The target is a LigA subunit domain-containing protein from Alphaproteobacteria, related to the small subunit of an extradiol ring-cleavage dioxygenase; the chain used here may be a single domain of it. The binder is an 87-residue helical minibinder. Every structure and every outcome below is computed by a model, not measured in the laboratory.

Target sequence: MTQIATERALWDVTSGPDKIQQYMADPDAFLAPYGMSDEEKALMKEKNVKALADQGHSHMLLMLFFVAVSGGFSALPEYLGALNGPAQ

Starting binder sequence: SEEERRKELLAEIAYLIMMIHYYAAKEKGRSEEEIEKALRYFRRFLRRVMGLEIDLEEARRRARRALKESSAEELIKELKELLRRWR

This is the structural model for those sequences.
């Protein structure tokens, strides 16, 4: 149930530039209405895409979220490293 | 123009991301429906967030070629090279 809420939040953050800006300005306020657990909110705020992927969230959606909140496509190498662990 | 060149590079980055996604999804045995849904979502993101229109049929053609001619590791290496130029 909270996994669905987290998926909704991820889709909404990545839905357009206004939502990205709104999320970046105050993530707690953005996430408050979604019925997410404190753990899931923390994972999003920490950009812990590895943990979110392990919970079963879409890798495309996680990539877009990471890119959106990390300054664009130049963050993709960092995303790939985070997803595969510290060695790469 | 410089703006046109940046749009072309962004499009190449986007196609390569779609190729990598398609490759990984096929290796995991994902259905064509799941793959297509993710590609349509990515196209919508590119349009709304990046101002870039891409051709899904061209993306599909490139992805199918990549499955025959490349490895995921090669595609990721190419992506990192393009991203270096993007900055």
């Amino acid at each position: 149930m909270t996994q669905i809420a987290t998926e909704r939040a991820l889709w909404d953050v990545t839905s357009g530039p206004d939502k990205i800006q709104q999320y970046m300005a105050d993530p707690d306020a953005f996430l408050a209405p979604y019925g997410m657990s404190d753990e899931e909110k923390a994972l999003m705020k920490e950009k812990n895409v590895k943990a979110l992927a392990d919970q079963g969230h879409s890798h495309m959606l996680l990539m877009l979220f990471f890119v959106a909140v990390s300054g664009g496509f130049s963050a993709l190498p960092e995303y790939l490293g985070a997803l595969n662990g510290p060695a790469q | 123009s410089e703006e046109e060149r940046r749009k072309e590079l962004l499009a190449e980055i986007a196609y390569l991301i779609m190729m990598i996604h398609y490759y990984a999804a096929k290796e995991k045995g994902r259905s064509e429906e799941e793959i297509e849904k993710a590609l349509r979502y990515f196209r919508r993101f590119l349009r709304r967030v990046m101002g870039l229109e891409i051709d899904l049929e061209e993306a599909r053609r490139r992805a199918r070629r990549a499955l025959k001619e490349s490895s995921a590791e090669e595609l990721i290496k190419e992506l990192k090279e393009l991203l270096r130029r993007w900055r």

The site on the target is mostly helical and largely greasy. Met60, Met63, Leu64, Phe73 and Leu76 offer hydrophobic surface, while Trp11, Thr14, Ser15, Gly16, Pro17 and Ile20 form a more mixed edge. In the starting model, binder helix 1 lays Leu10, Ile13 and Ile17 against target Phe73. Helix 2 brings Tyr41, Phe42, Phe45 and Val49 across the middle of the site, and helix 4 adds Leu83 near Phe73, Leu76 and Pro77. Each step below is compared with the parent, the best design so far.

Step 1 combines L10G in helix 1 with R87Q in the C-terminal loop. The result is a large predicted gain, and both edits enter the parent. Gly10 gives up Leu10's packing on target Phe73, and binder Phe42 also loses its contact there. Residue 87 stays at the fringe of Ser74, while neighbouring Trp86 now packs on that serine. These contacts do not explain so large a gain, and the two edits are not separated.

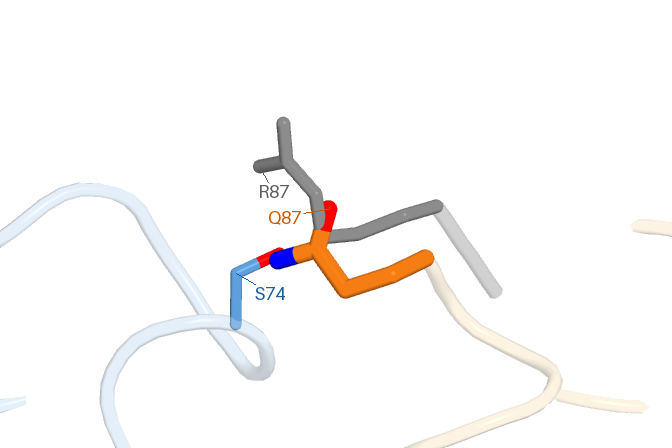
R87Q beside target Ser74, with the old side chain in gray, the new one in orange and the target residue in blue. Each close-up shows one of several predicted models, with close polar atoms joined by dashes; some don't hold up in repeat predictions, and the text doesn't count them.

Step 2 makes I17V in helix 1 and R44A and M50I in helix 2. Predicted binding is greatly reduced, so the parent stands. Val17 keeps target Met63 but loses Phe73; Ile50 also leaves Phe73 for faint contact with Val67 and Gly72; Ala44 no longer reaches Ser15. Binder Leu83 loses Phe73 as well. A likely reason is that the smaller Val17 covers less of the greasy surface, though the three edits share the loss.

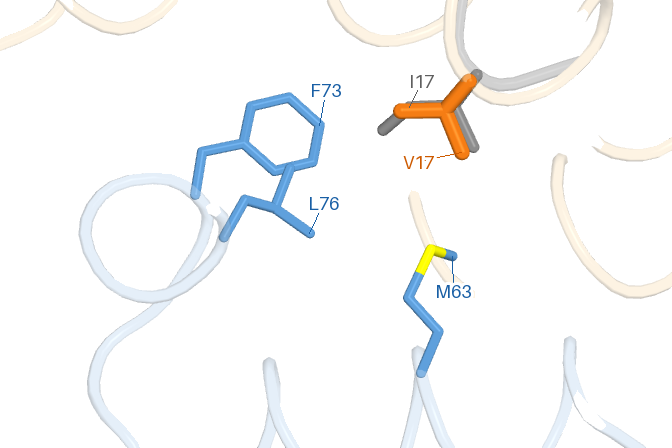
I17V near target Met63, Phe73 and Leu76.

Step 3 pairs two helix 2 edits, F42M and V49I. The modelled interface deteriorates badly, and neither edit is kept. Phe42 packs on target Met60, Met63 and Leu64, whereas Met42 holds only Met60. Ile49 keeps Val49's contacts with Gly16 and Ile20. The extra bulk of isoleucine may sit poorly there, but the contacts do not show it, and the pair leaves the blame undecided.

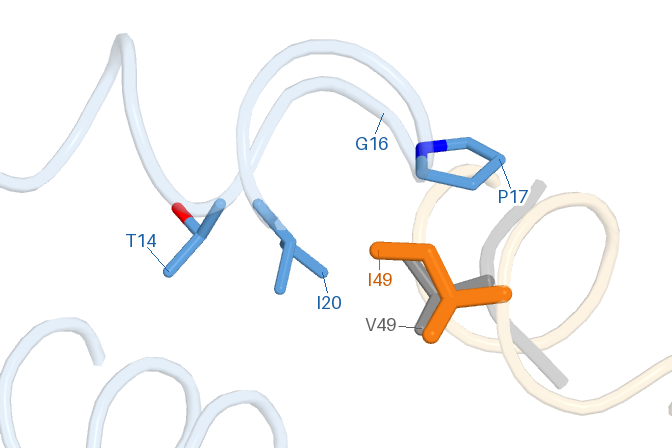
V49I near target Thr14, Gly16, Pro17 and Ile20.

Step 4 places R48H and V49Y side by side in helix 2. The predicted loss is large, and the parent is unchanged. In the parent, the Arg48 side chain hydrogen-bonds to the backbone of target Ser15, and Val49 packs on Gly16 and Ile20. With both edits the model finds no dependable placement, so new contacts cannot be read. Tyrosine is much larger than valine, which plausibly makes it hard to fit here.

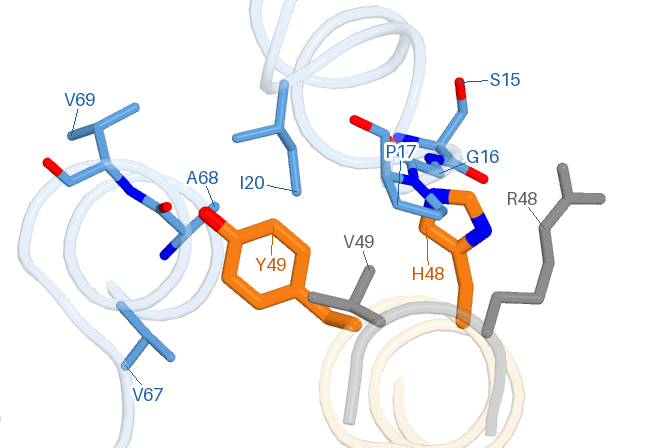
V49Y and R48H, laid onto the parent's pose, near target Ser15, Gly16, Pro17, Ile20, Val67, Ala68 and Val69.

Step 5 changes two residues facing the greasy centre: I17L in helix 1 and M50L in helix 2. Predicted binding is improved, and both leucines join the parent. Leu17 keeps target Met63 and Phe73 and adds Leu76, while Leu50 still packs on Phe73. Leu83 gives up its own contact with Phe73. Leucine is the same size as isoleucine but branches differently, which may let it reach more of this surface; the share owed to each edit is unknown.

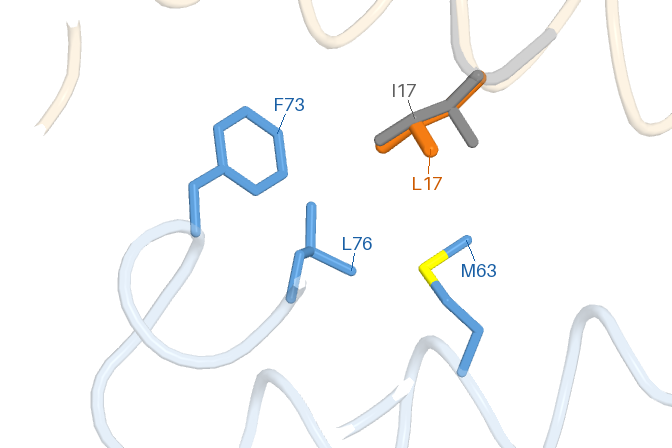
I17L near target Met63, Phe73 and Leu76.

Step 6 joins R44M in helix 2 to L83I in helix 4. The outcome is a large predicted loss, and the parent remains. The Arg44 side chain hydrogen-bonds to the backbone of target Ser15; Met44 has no lasting contact. Ile83 keeps Leu76 and Pro77, but Trp86 drops its packing on Ser74. Methionine cannot replace arginine's charged, hydrogen-bonding group, which may be part of the cost.

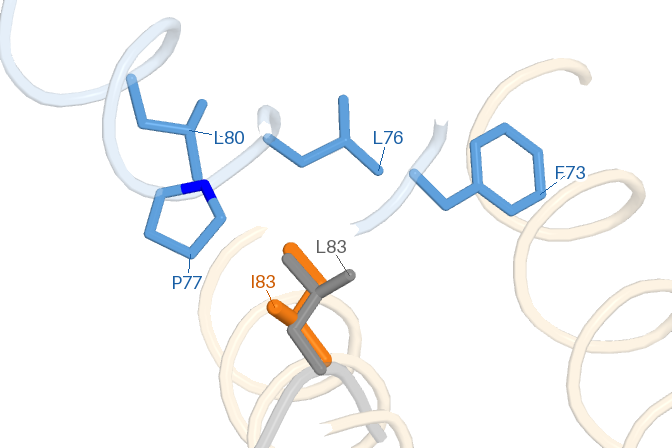
L83I near target Phe73, Leu76, Pro77 and Leu80.

Step 7 introduces F42R and R48L, both in helix 2. Predicted binding falls sharply, and the edits are dropped. Phe42 had packed on target Met60, Met63 and Leu64, and Arg48 had skirted Ser15, Gly16 and Pro17. The edited complex has no reliable modelled arrangement. Placing arginine's charge against methionines and a leucine is a probable cause, although R48L came with it.

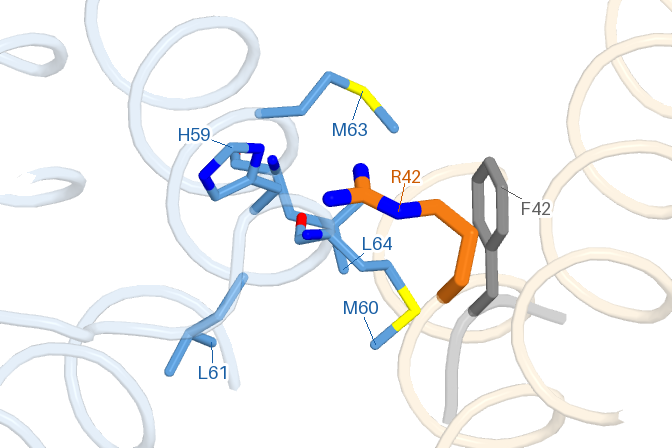
F42R, laid onto the parent's pose, near target His59, Met60, Leu61, Met63 and Leu64.

Step 8 brings together H21V in helix 1, R48G in helix 2 and E78R in helix 4. The modelled interface deteriorates, plainly but less drastically, and the parent is retained. Val21 still packs on target Met60, as His21 does. Gly48 keeps only a slight touch on Pro17, losing those on Ser15 and Gly16, and residue 78 has no steady contact before or after. Glycine's missing side chain may contribute, but the edits cannot be told apart.

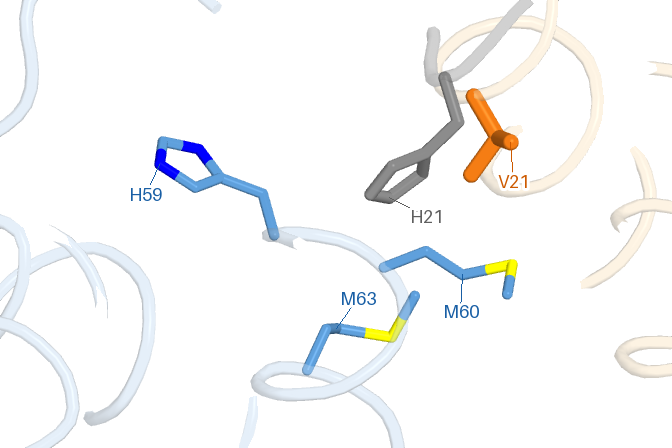
H21V near target His59, Met60 and Met63.

Step 9 consists of F45W in helix 2 and Q87N in the C-terminal loop. It brings a large predicted loss, and the parent holds. Trp45 gains a side-chain hydrogen bond to the backbone of target Thr14 and keeps Leu64 and Val67, but loses Ala68 and its packing on Thr14. Asn87 gains a hydrogen bond to Ser74. Meanwhile Tyr41 loses its bonds to the backbone of Trp11 and Thr14. Tryptophan's larger ring may disturb this crowded region.

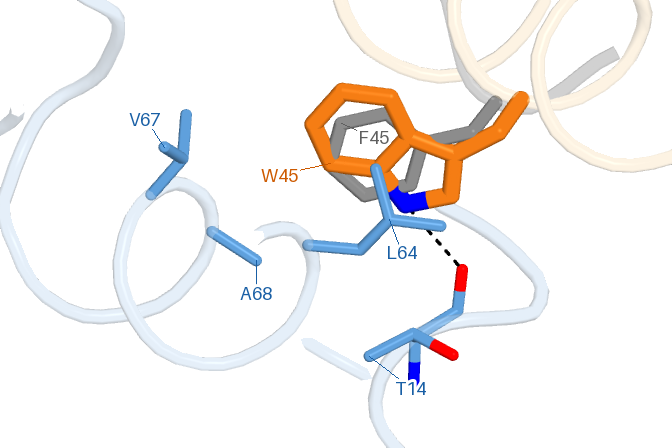
F45W near target Thr14, Leu64, Val67 and Ala68.

Step 10 contains H21V in helix 1, Y41F in helix 2 and W86Y in helix 4. Predicted binding is reduced, and none of the three is carried forward. Phe41 keeps Tyr41's packing on target Trp11, Thr14 and Leu64, yet loses every hydrogen bond to Trp11 and Thr14. Tyr86 keeps Phe73 but loses both packing and a hydrogen bond at Ser74; Ala14 picks up Phe73. Since phenylalanine lacks tyrosine's hydroxyl, the lost polar contacts are a reasonable partial explanation.

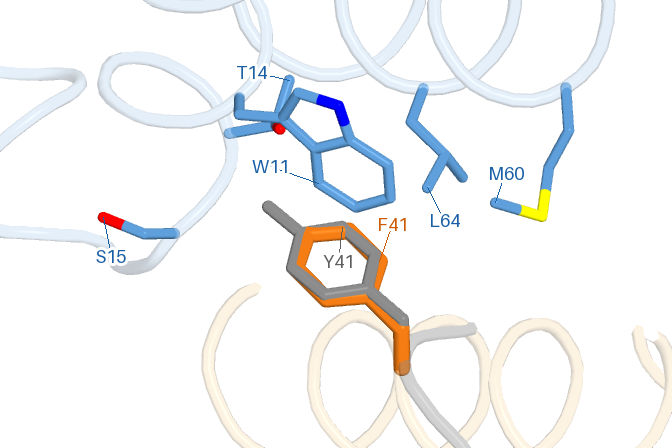
Y41F near target Trp11, Thr14, Ser15, Met60 and Leu64.

Step 11 alters helix 4 twice, with L79M and W86I. The predicted loss is large, and the parent is kept. Residue 79 merely shifts from a light touch on target Leu80 to one on Leu76. Ile86 barely meets Phe73 and Ser74, where Trp86 packs on both and hydrogen-bonds to the serine. Isoleucine has neither an aromatic ring nor a polar group, a likely reason for the weaker contact, and Ala14's new packing on Phe73 does not make up for it.

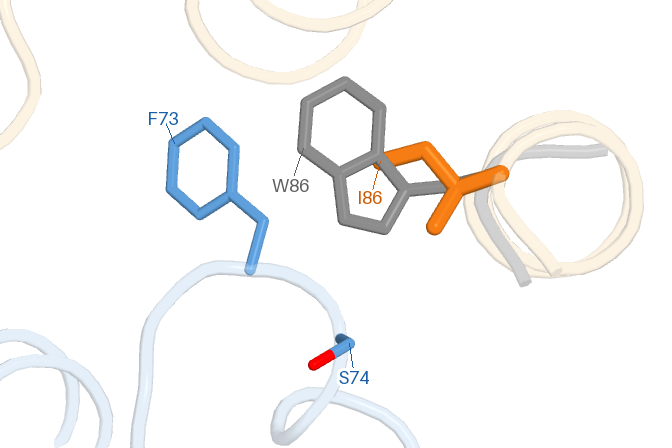
W86I near target Phe73 and Ser74.

Step 12 sets A38L and F45R into helix 2. The modelled interface deteriorates severely, so both are discarded. Ala38 had packed on target Met60, and Phe45 on Thr14, Leu64, Val67 and Ala68. No trustworthy pose emerges for the variant. Arginine's charge is poorly matched to the mostly hydrophobic surface under residue 45, though A38L may also contribute.

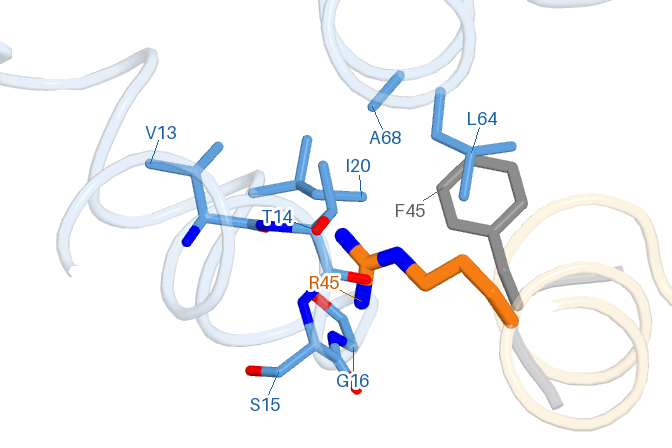
F45R, laid onto the parent's pose, near target Val13, Thr14, Ser15, Gly16, Ile20, Leu64 and Ala68.

Step 13 comprises A38N and F42M in helix 2 and A72H in helix 4. The outcome is a predicted gain, and all three edits become part of the parent. Asn38 still packs on target Met60. Met42 also keeps Met60 but gives up Met63 and Leu64, and residue 72 has no steady contact either way. The listed contacts do not account for the improvement. They do show that F42M, present in the losing pair of step 3, can belong to a better design.

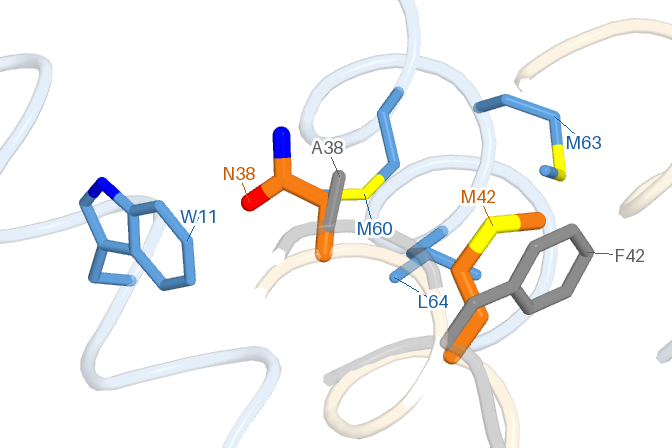
F42M and A38N near target Trp11, Met60, Met63 and Leu64.

Step 14 applies Y41K in helix 2 and L52N in the loop that follows. Predicted binding is greatly reduced, and the parent stays. Tyr41 had packed on target Trp11, Thr14 and Leu64, with side-chain hydrogen bonds to the backbone of Trp11, Thr14 and Ser15 and to the Thr14 side chain. Leu52 had packed on Phe73. The variant's placement is too uncertain to interpret. Lysine removes the aromatic ring, and asparagine puts polarity near Phe73; either could hurt.

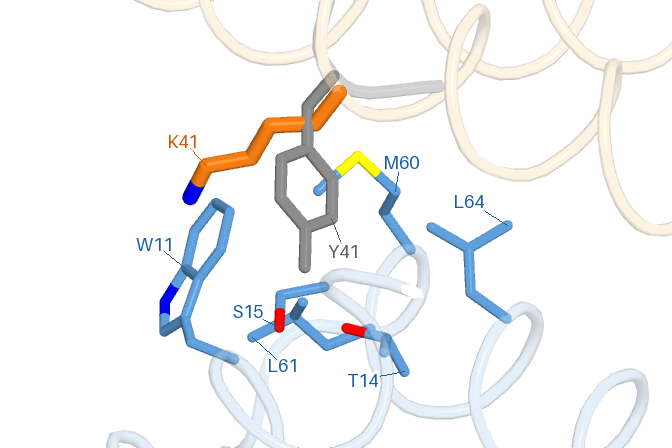
Y41K, laid onto the parent's pose, near target Trp11, Thr14, Ser15, Met60, Leu61 and Leu64.

Step 15 groups N38Q, F45M and R48I, all in helix 2. A large predicted loss follows, and the parent is untouched. These positions had packed on target Met60, on the Thr14, Leu64, Val67 and Ala68 patch, and on Pro17, respectively. The model no longer commits to one binding arrangement. Methionine lacks phenylalanine's flat ring, a possible factor at 45, but nothing isolates it from the other two edits.

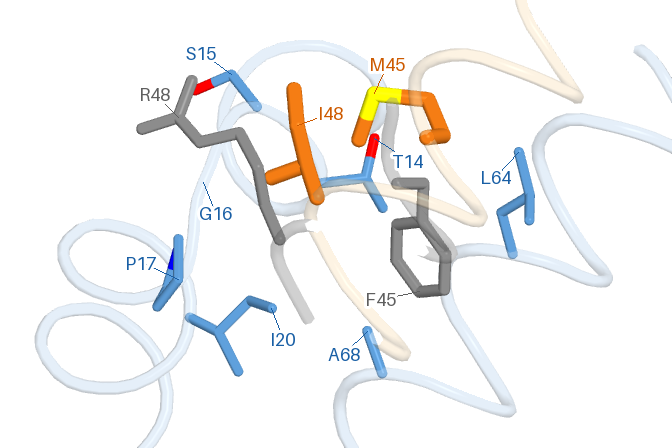
F45M and R48I near target Thr14, Ser15, Gly16, Pro17, Ile20, Leu64 and Ala68.

Step 16 couples M42I with L50T in helix 2. The modelled interface deteriorates strongly, and neither is adopted. Met42 had packed on target Met60, and Leu50 on Val67 and Phe73. The new contacts cannot be assigned with confidence. Threonine is smaller and more polar than leucine, so it probably suits the greasy Val67 and Phe73 less well; the part played by M42I is unclear.

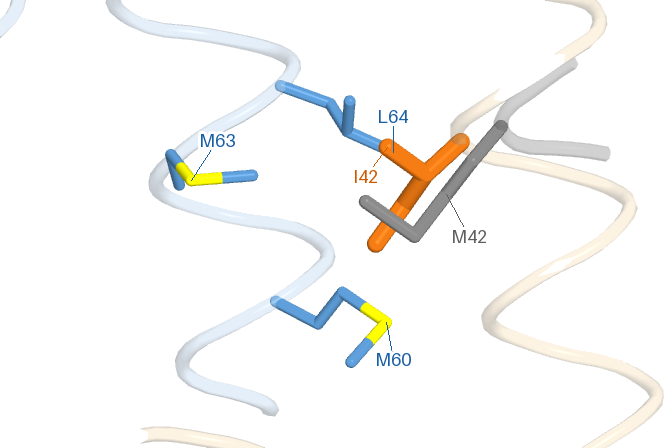
M42I near target Met60, Met63 and Leu64.

Step 17 adds two phenylalanines, L17F in helix 1 and R44F in helix 2. Predicted binding drops heavily, and the parent survives. Leu17 had packed on target Met63, Phe73 and Leu76, while Arg44 had only brushed Ser15. The variant yields no settled pose. Phenylalanine's greater bulk may not fit where leucine does, and R44F also removes a charge, so the cause stays shared.

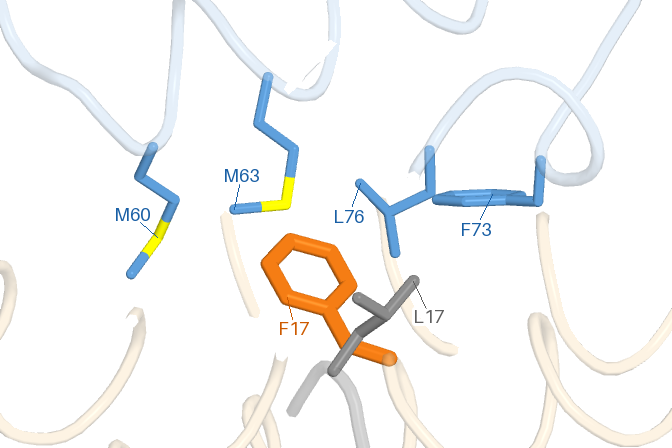
L17F near target Met60, Met63, Phe73 and Leu76.

The best design overall is therefore the parent formed at step 13. It carries L10G, I17L, A38N, F42M, M50L, A72H and R87Q, and shows a large predicted gain over the starting binder, with a confidently modelled interface.

Final binder sequence: SEEERRKELGAEIAYLLMMIHYYAAKEKGRSEEEIEKNLRYMRRFLRRVLGLEIDLEEARRRARRALKESSHEELIKELKELLRRWQ

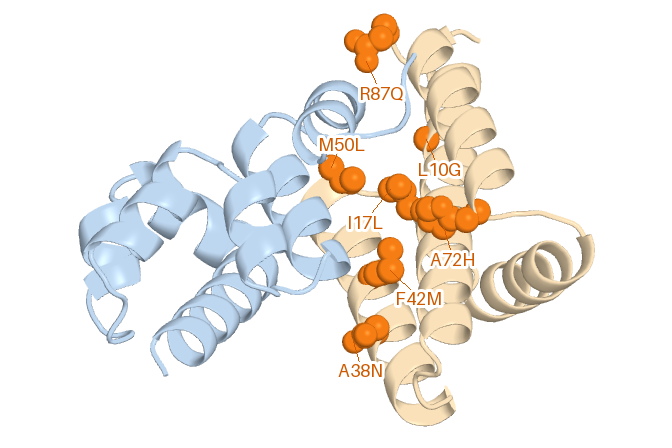
The whole final complex, with the target in pale blue, the binder in pale orange and the side chains that differ from the start as orange spheres.

What the predictions favor is a greasy core with a polar edge. Around target Phe73, Met63 and Leu76, they favor leucine at binder positions 17 and 50; the sets containing valine or phenylalanine at 17, or isoleucine or threonine at 50, all lose. Ile13 and Leu46 also pack on Phe73 but were never varied, so their value is only suggested by their contacts.

At position 45, phenylalanine covers Thr14, Leu64, Val67 and Ala68, and every set replacing it with tryptophan, arginine or methionine fares far worse. Position 42 accepts methionine in the best design, while the sets with arginine or isoleucine lose. Val49, beside Gly16 and Ile20, is best left small: both sets that enlarge it fail. Near Met60, asparagine at 38 appears in the best design, and His21 is worth keeping, since both sets with valine there do worse.

On the polar edge, Tyr41 combines an aromatic ring with hydrogen bonds to Trp11, Thr14 and Ser15, and Trp86 does similar double duty at Phe73 and Ser74. Arg44 and Arg48 lie near Ser15 and Pro17, and no set replacing either one improves the prediction. The main things to avoid are charge against the greasy core, extra bulk in its tight spots and the loss of these polar side chains. Most of these lessons come from edits made together, so they are best treated as guides to single-residue tests, not as settled rules.